# Side-chain swaps in a minibinder against GroEL

The target is the molecular chaperone GroEL from Staphylococcus aureus.

Target sequence: MQFDRGYQSPYMVTDSDKMVAELERPYILVTDKKISSFQDILPLLEQVVQSNRPILIVADEVEGDALTNIVLNRMRGTFTAVAVKAPGFGDRRKAMLEDLAILTGAQVITDDLGLDLKDASIDMLGTASKVEVTKDNTTVVDGDR

Starting binder: RIFDFYFYLENGTEEEIEELAEFIKDKYEEFREKAPDDEEAMEMARNFKKMYERAMEVLKKRR

The two are predicted to dock like this:
């Protein structure tokens, strides 16, 4: 599956020569929520770090302290996270997030289902064999792996 | 070990906060050197500058 969203910051890349993020066996967070506070996702990220796997974050937007702390942790080498904006708009966004969740085995974290990021667990994350994120595109390879 | 900047401001020792502030200042300067030609680097520089200023404010209050 490929969609027309690239990384939210070039400082999330894993290959600075190619300016791409290549994530091997990532967890995939699928949400329609805006993520401004790092503390809202910190409990989930602590679970992910224990697995020693990277994470793709698909959200309305990752911004403010959340974005800066993700970049800070990338630079300190503690874990790898790449944030991309949810694809589409309106009802199309909802449909595309549901398609991504089905492909990857994720649970969409949304207020429509009464789910909150603070209470999310690693069991709600999708998986894939590989994710490649460029400036313009995200490609998910072999979902639910 | 995940670093949450604001958690360390509330719960870190002065030494831990000073070390974090110096790391942030170094990254601020790195981004600032790129910033004139790169909007993303400019945004990151502004964010790290705010974080540095907040850390220095906390250190002043503890002294």
């Amino acid at each position: 599956m490929q969609f027309d969203r690239g990384y939210q910051s070039p400082y999330m890349v894993t290959d600075s020569d190619k300016m791409v993020a290549e994530l091997e066996r990532p967890y995939i967070l699928v949400t329609d929520k805006k993520i401004s506070s790092f503390q809202d996702i910190l409990p989930l990220l602590e679970q992910v770090v224990q697995s020693n796997r990277p994470i793709l974050i698909v959200a309305d937007e990752v911004e403010g302290d959340a974005l800066t702390n993700i970049v800070l942790n990338r630079m300190r080498g503690t874990f790898t996270a790449v944030a991309v904006k949810a694809p589409g708009f309106g009802d199309r966004r909802k449909a595309m997030l549901e398609d991504l969740a089905i492909l990857t085995g994720a649970q969409v974290i949304t207020d429509d289902l009464g789910l909150d990021l603070k209470d999310a667990s690693i069991d709600m994350l999708g998986t894939a064999s590989k994710v490649e994120v460029t400036k313009d595109n995200t490609t998910v390879v072999d979902g639910d792996r | 070990r995940i670093f949450d900047f604001y958690f360390y401001l509330e719960n870190g020792t002065e030494e831990e906060i000073e070390e974090l502030a110096e790391f942030i200042k170094d990254k601020y300067e790195e981004f600032r050197e790129k910033a004139p030609d790169d909007e993303e680097a400019m945004e990151m520089a502004r964010n790290f500058k705010k974080m540095y200023e907040r850390a220095m404010e906390v250190l002043k209050k503890r002294r």

Nothing here has been measured: all structures and binding effects are computer predictions.

1. The first candidate carries F31M and E40L and is predicted to far outperform the starting binder, which cannot be placed reliably on the target. In the binder's second helix, Met31 now rests against target Tyr11 and Met75; in its third, Leu40 grazes target Tyr7, Gln8 and Pro10. Flexible methionine may fit this greasy patch better than a rigid ring, though either swap could be responsible. This candidate becomes the incumbent, the design to beat.

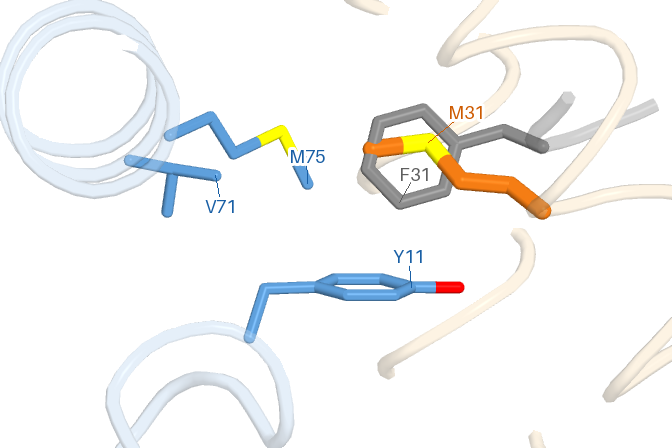
F31M beside target Tyr11, Val71 and Met75, with the old side chain gray, the new one orange and target residues blue. The close-ups each come from a single predicted structure, whose polar contacts are dashed; the text goes by what most predictions agree on, which may be fewer bonds.

2. According to the prediction, the I2Y and F5H variant binds worse than the incumbent. Ile2, in the binder's opening loop, nestles among target Phe38, Leu42, Leu45, Glu46, Val49, Thr78 and Phe79, whereas Tyr2 finds no lasting contact. This largely hydrophobic pocket probably cannot accommodate the bigger, hydroxyl-bearing ring. His5 also loses the backbone hydrogen bond that Phe5 makes to target Asn69.

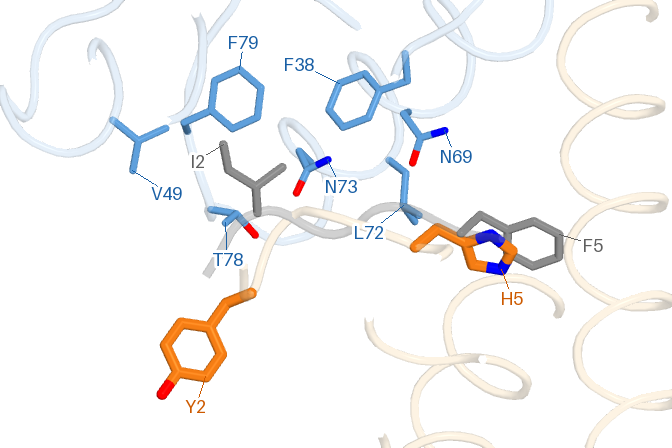
I2Y and F5H with target Phe38, Val49, Asn69 and Phe79.

3. Modeled next are D4S and N47D, which appear to impair binding severely. Binder Ser4 stays against target Phe38 but lacks Asp4's hydrogen bond to Gln39. In the third helix, Asp47 only brushes target Thr68, which Asn47 both leans on and hydrogen-bonds. A new negative charge may also be unwelcome on the target helix bearing Asp65.

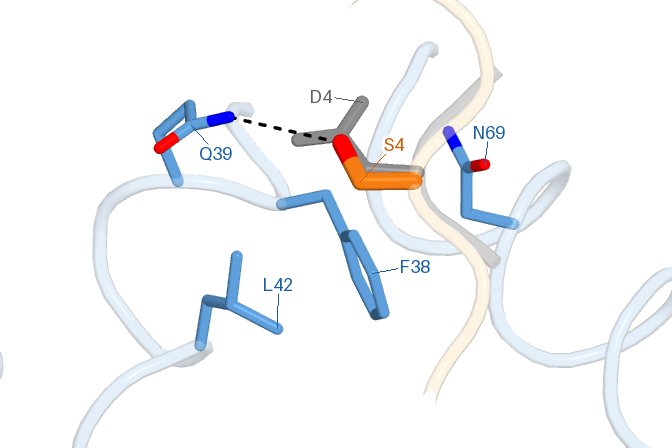
D4S with target Phe38, Gln39, Leu42 and Asn69.

4. Here the binder carries I24L and F48V and is expected to roughly match the incumbent, which stays. Binder Phe48 spans target Thr68, Val71, Leu72 and Met75; the smaller Val48 reaches only Leu72. However, binder Leu24 meets Leu72 more fully than Ile24 does, and binder Arg1 and Asp4 gain hydrogen bonds to target Arg76 and Asn69. These gains may offset the losses.

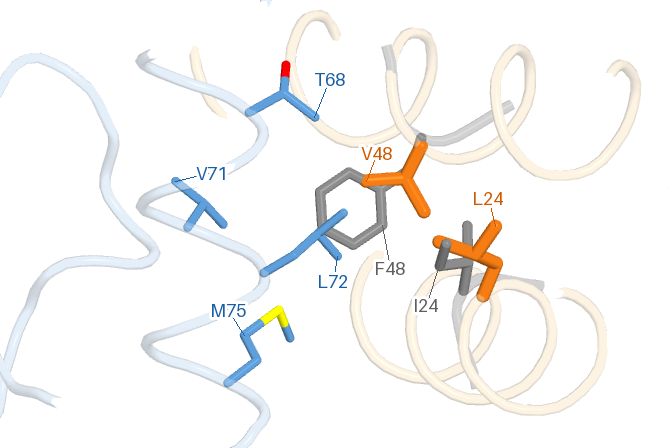
F48V and I24L with target Thr68, Val71, Leu72 and Met75.

5. The prediction has the R1Q and M44V variant binding worse than the incumbent. Binder residue 1 skims target Asn73 and Thr78 either way. Met44, in the third helix, lies against target Tyr11, Leu67, Thr68 and Val71, while Val44 retains only Tyr11 and Val71. Valine is probably too short to fill this site.

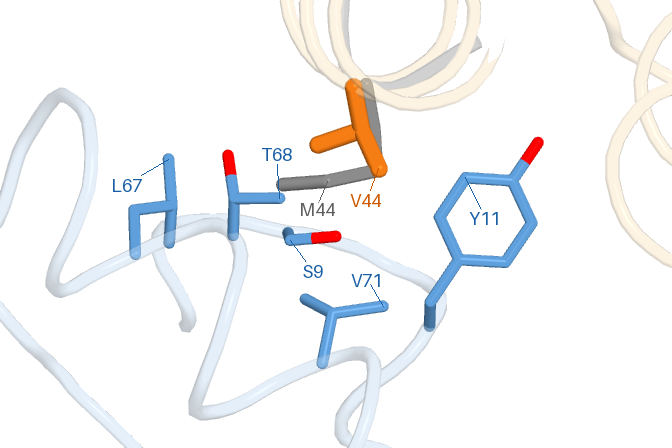
M44V with target Tyr11, Leu67, Thr68 and Val71.

6. With L20F and A41R modeled, binding appears essentially unaffected, and the incumbent stands. Binder Phe20 touches target Leu72, as Leu20 does. Arg41 preserves Ala41's contact with target Tyr11 and adds Pro10, while binder Phe23 slips off Met75. Both positions seem to have room for larger side chains, without evident benefit.

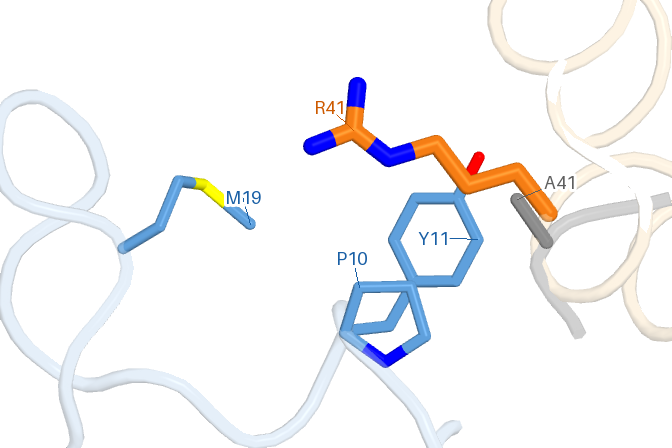
A41R with target Pro10, Tyr11 and Met19.

7. This candidate, carrying Y6E and M31F, is predicted to fall far short of the incumbent. In the binder's first helix, Tyr6 lies against target Asp65; Glu6 instead brings a like charge close, which should repel it. Binder Phe31 still meets target Tyr11 and Met75, but Ala41 loses Tyr11 and Met44 loses Leu67, suggesting that the ring disturbs nearby packing.

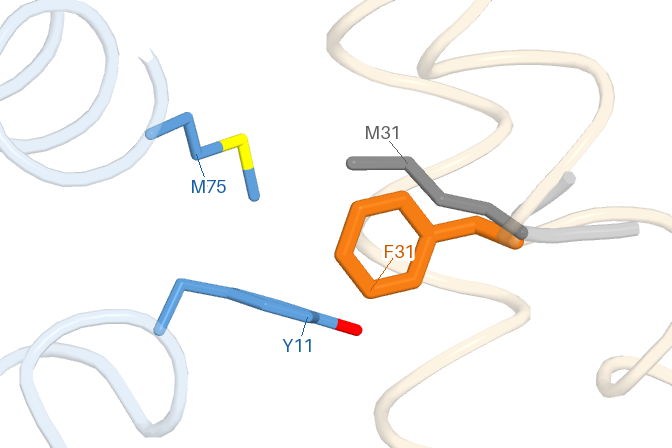
M31F with target Tyr11 and Met75, the old binder laid onto the new pose.

8. According to the model, the D4A and F48H variant binds far worse than the incumbent. It has no dependable placement, so the explanation rests on the old contacts. Binder Ala4 cannot make Asp4's side-chain hydrogen bond to target Gln39, and His48 brings polar nitrogens to the greasy surface of target Val71, Leu72 and Met75.

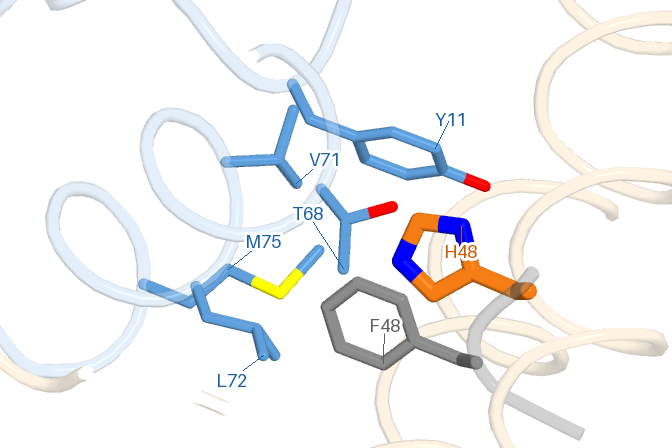
F48H with target Thr68, Val71, Leu72 and Met75.

9. The swaps modeled now are F3Y and M44I, which appear to leave binding about level, so neither is adopted. Binder Tyr3 keeps Phe3's backbone hydrogen bond to target Asn73 and its contact with Arg76. It adds a hydrogen bond to Arg76, which also forms a salt bridge with binder Glu19. Ile44 holds target Tyr11, Leu67 and Val71 but releases Thr68, so gain and loss may cancel.

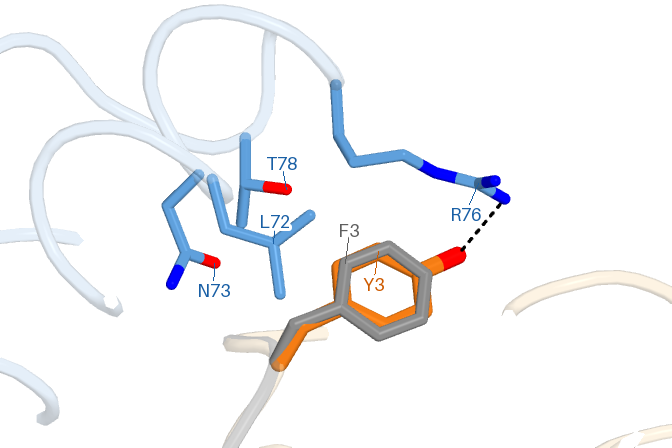
F3Y with target Leu72, Asn73, Arg76 and Thr78.

10. Carrying F5G and M44L, the binder is expected to underperform the incumbent by a wide margin. Gly5 retains the backbone hydrogen bond to target Asn69, but glycine may loosen the binder's first helix. Leu44, like Val44 earlier, loses target Leu67 and Thr68. Since the tolerated Ile44 keeps Leu67, reaching that residue may matter.

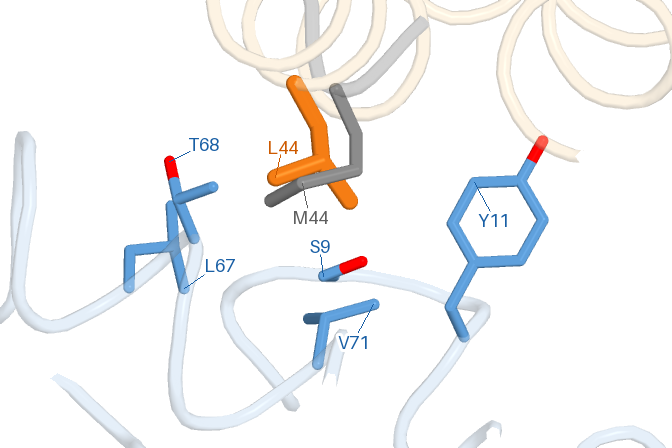
M44L with target Tyr11, Leu67, Thr68 and Val71.

11. By prediction, the K27E and F48M variant binds worse than the incumbent. Binder residue 27, in the second helix, touches target Met75 with either charge. Met48 covers target Val71, Leu72 and Met75 but misses Thr68, as does binder Asn47. Val48 also gives up Thr68 without a net penalty, so the charge reversal may share the blame.

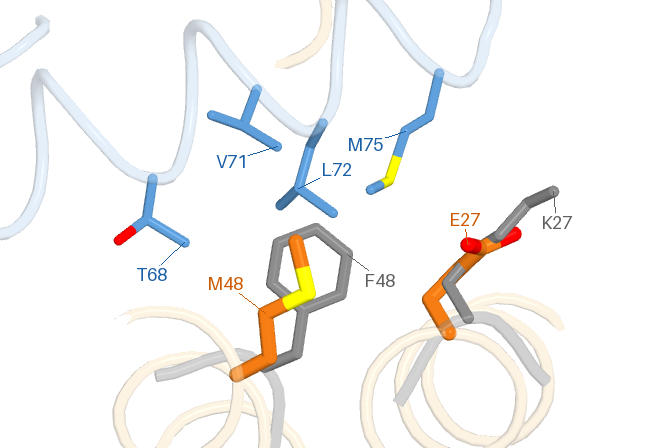
F48M and K27E with target Thr68, Val71, Leu72 and Met75.

12. In this case the model contains R1S and M31F, which appear to weaken binding greatly. The binder's position on the target becomes uncertain. Its Arg1 only skims target Asn73 and Thr78, so suspicion falls on the ring replacing Met31 against Tyr11 and Met75, a swap shared with candidate 7.

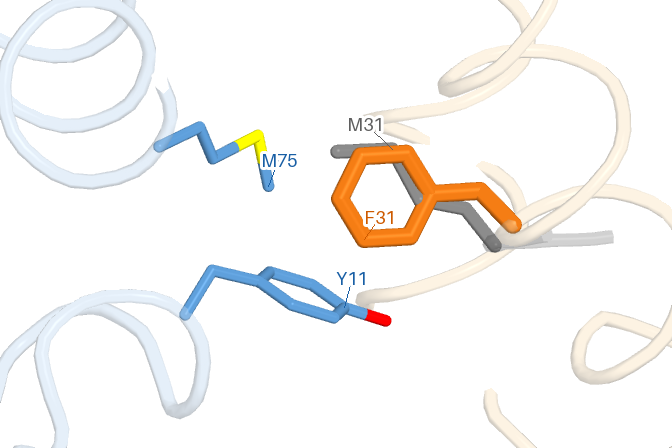
M31F with target Tyr11 and Met75.

13. Here the binder bears D4E and L40M and is predicted to equal the incumbent, which is retained. Binder Glu4 remains against target Phe38 and near the like-charged Asp65, but drops the hydrogen bond to Gln39. Met40 settles against target Gln8, which Leu40 only grazes. The Gln39 bond thus seems dispensable, at least in this pairing.

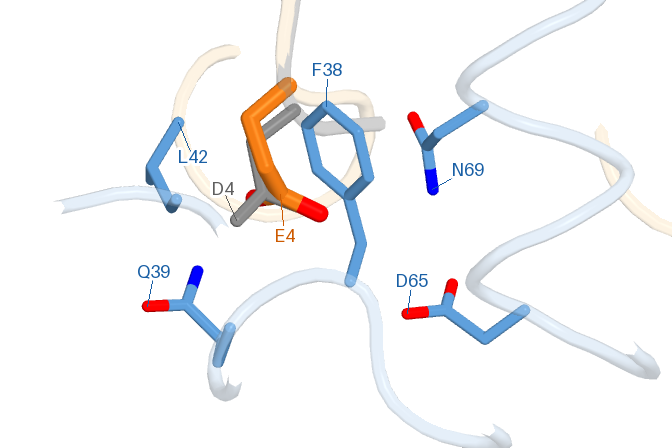
D4E with target Phe38, Gln39 and Asp65.

14. The K27E and F48L variant binds far worse than the incumbent, according to the prediction. No trustworthy complex emerges. Only binder residue 48 differs from candidate 11, so alongside Glu27, leucine fares worse than methionine. Its shape may fit poorly against target Val71, Leu72 and Met75, although branching alone cannot explain this, given the result with valine.

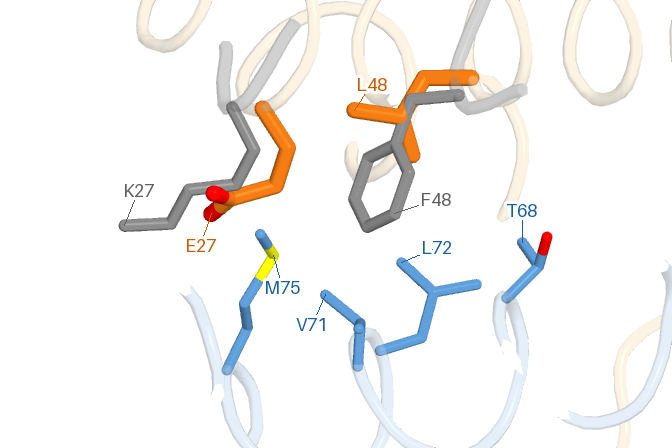
F48L and K27E with target Val71, Leu72 and Met75.

15. Modeling F3Y with F7E suggests enhanced binding. Binder Tyr3 again adds a hydrogen bond to target Arg76, and Glu19 again forms its salt bridge there. Binder residue 7 has no persistent target contact before or after. As F3Y brings no net gain in candidate 9, either M44I masks its benefit or Glu7 helps indirectly. This candidate becomes the incumbent.

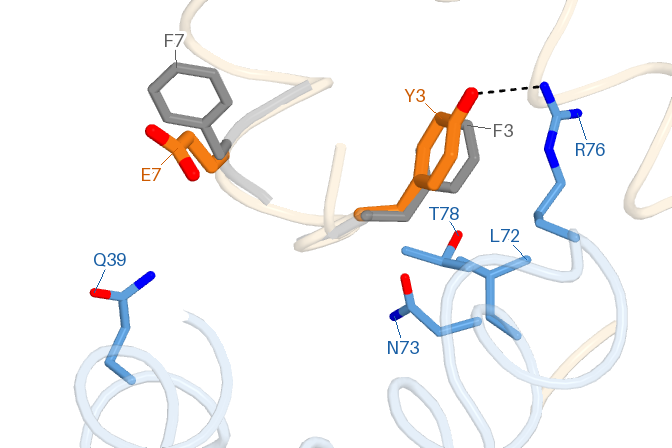
F3Y and F7E with target Gln39, Asn73 and Arg76.

16. This candidate adds F23Y and M31F and is expected to trail the incumbent badly. The model cannot settle on a binding position. Binder Phe23 normally lies against target Leu72, Met75 and Arg76, where an added hydroxyl might be buried without a partner. Yet M31F has already accompanied large setbacks, so Tyr23 cannot be judged separately.

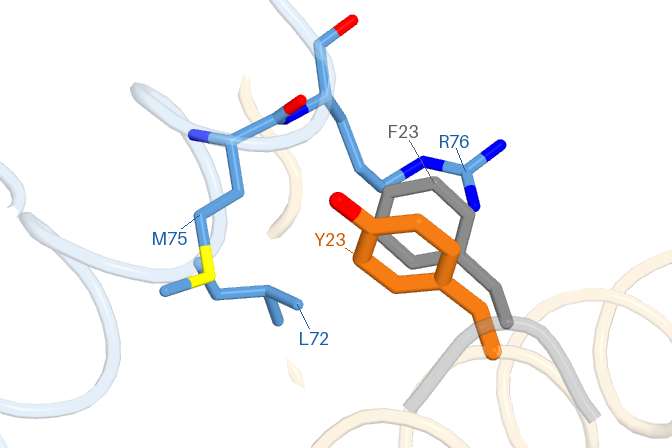
F23Y with target Leu72, Met75 and Arg76.

17. According to the prediction, the F48Y and M51Q variant binds much worse than the incumbent. Its placement is again unreliable. Both swaps add polarity to the binder's third helix, where Phe48 covers target Thr68, Val71, Leu72 and Met75, and Met51 touches Thr68. As with His48, burying polar groups here is plausibly costly.

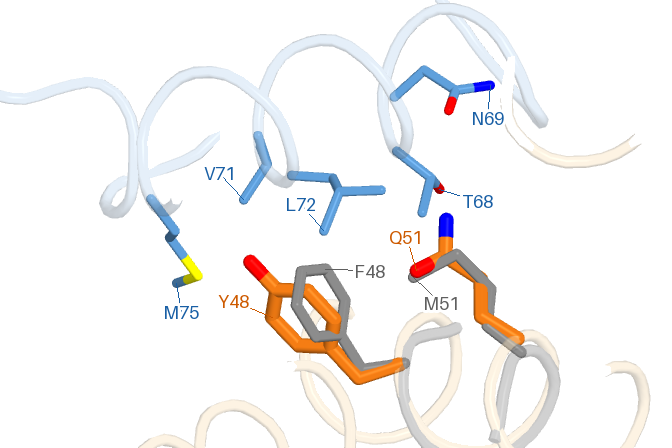
F48Y and M51Q with target Thr68, Val71, Leu72 and Met75, the variant laid onto the earlier design's pose.

18. The modeled swaps are Y3N and N47Q, and they appear to impair binding. Binder Asn3 hydrogen-bonds to target Asn73, Arg76 and Thr78 and touches Leu72, but no longer lays a ring against Arg76. Gln47 stays on target Thr68 without Asn47's hydrogen bond. The added polar contact may not repay the loss of the aromatic face.

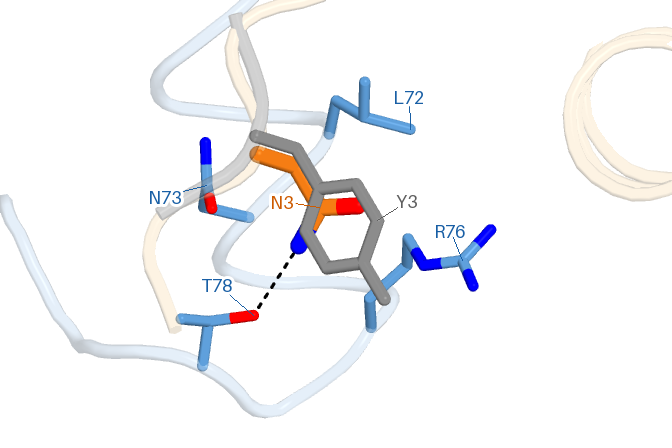
Y3N with target Leu72, Asn73, Arg76 and Thr78.

19. With R1M and N47K, the binder is predicted to outperform the incumbent, and replaces it. Binder Met1 skims target Asn73 and Thr78, as Arg1 does. Lys47 rests on target Thr68 without Asn47's hydrogen bond, and Phe48 leaves Thr68. The contacts do not explain the gain. Lysine may complement target Asp65, consistent with the poor showing of Asp47, but no salt bridge appears and Met1 could contribute.

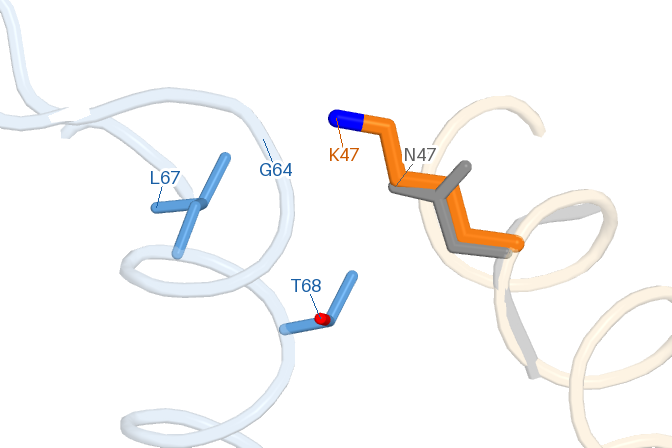
N47K with target Gly64, Leu67 and Thr68.

The best design overall is candidate 19, which carries R1M, F3Y, F7E, F31M, E40L and N47K. It has a confidently modeled interface and is predicted to bind far better than the starting binder.

Final binder: MIYDFYEYLENGTEEEIEELAEFIKDKYEEMREKAPDDELAMEMARKFKKMYERAMEVLKKRR

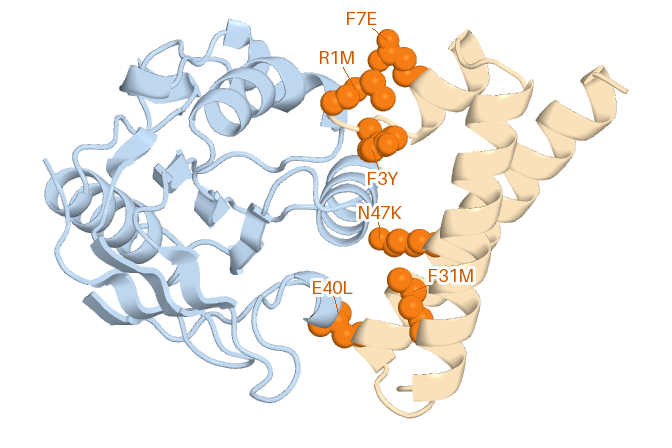
The final complex, with the target pale blue, the binder pale orange and side chains that differ from the start as orange spheres.

Because every swap has a partner, preferences at single positions remain inferences. The predictions favor a mainly hydrophobic interface: binder Ile2 in the pocket around target Phe38, Leu42 and Val49; Met31 against Tyr11 and Met75; methionine, or perhaps isoleucine, at 44 reaching Leu67; and Phe23 and Phe48 over Leu72 and Met75.

Around this core, they favor binder Tyr3 and Glu19 engaging target Arg76, backbone hydrogen bonds from residues 3 and 5 to Asn73 and Asn69, an acidic residue at 4, and Lys47 against Thr68. Binder positions 20, 40 and 41 appear more forgiving.

The predictions argue against phenylalanine at binder position 31, tyrosine at 2, valine or leucine at 44, leucine or polar rings at 48, and acidic side chains at 6 or 47, facing the target helix that carries Asp65.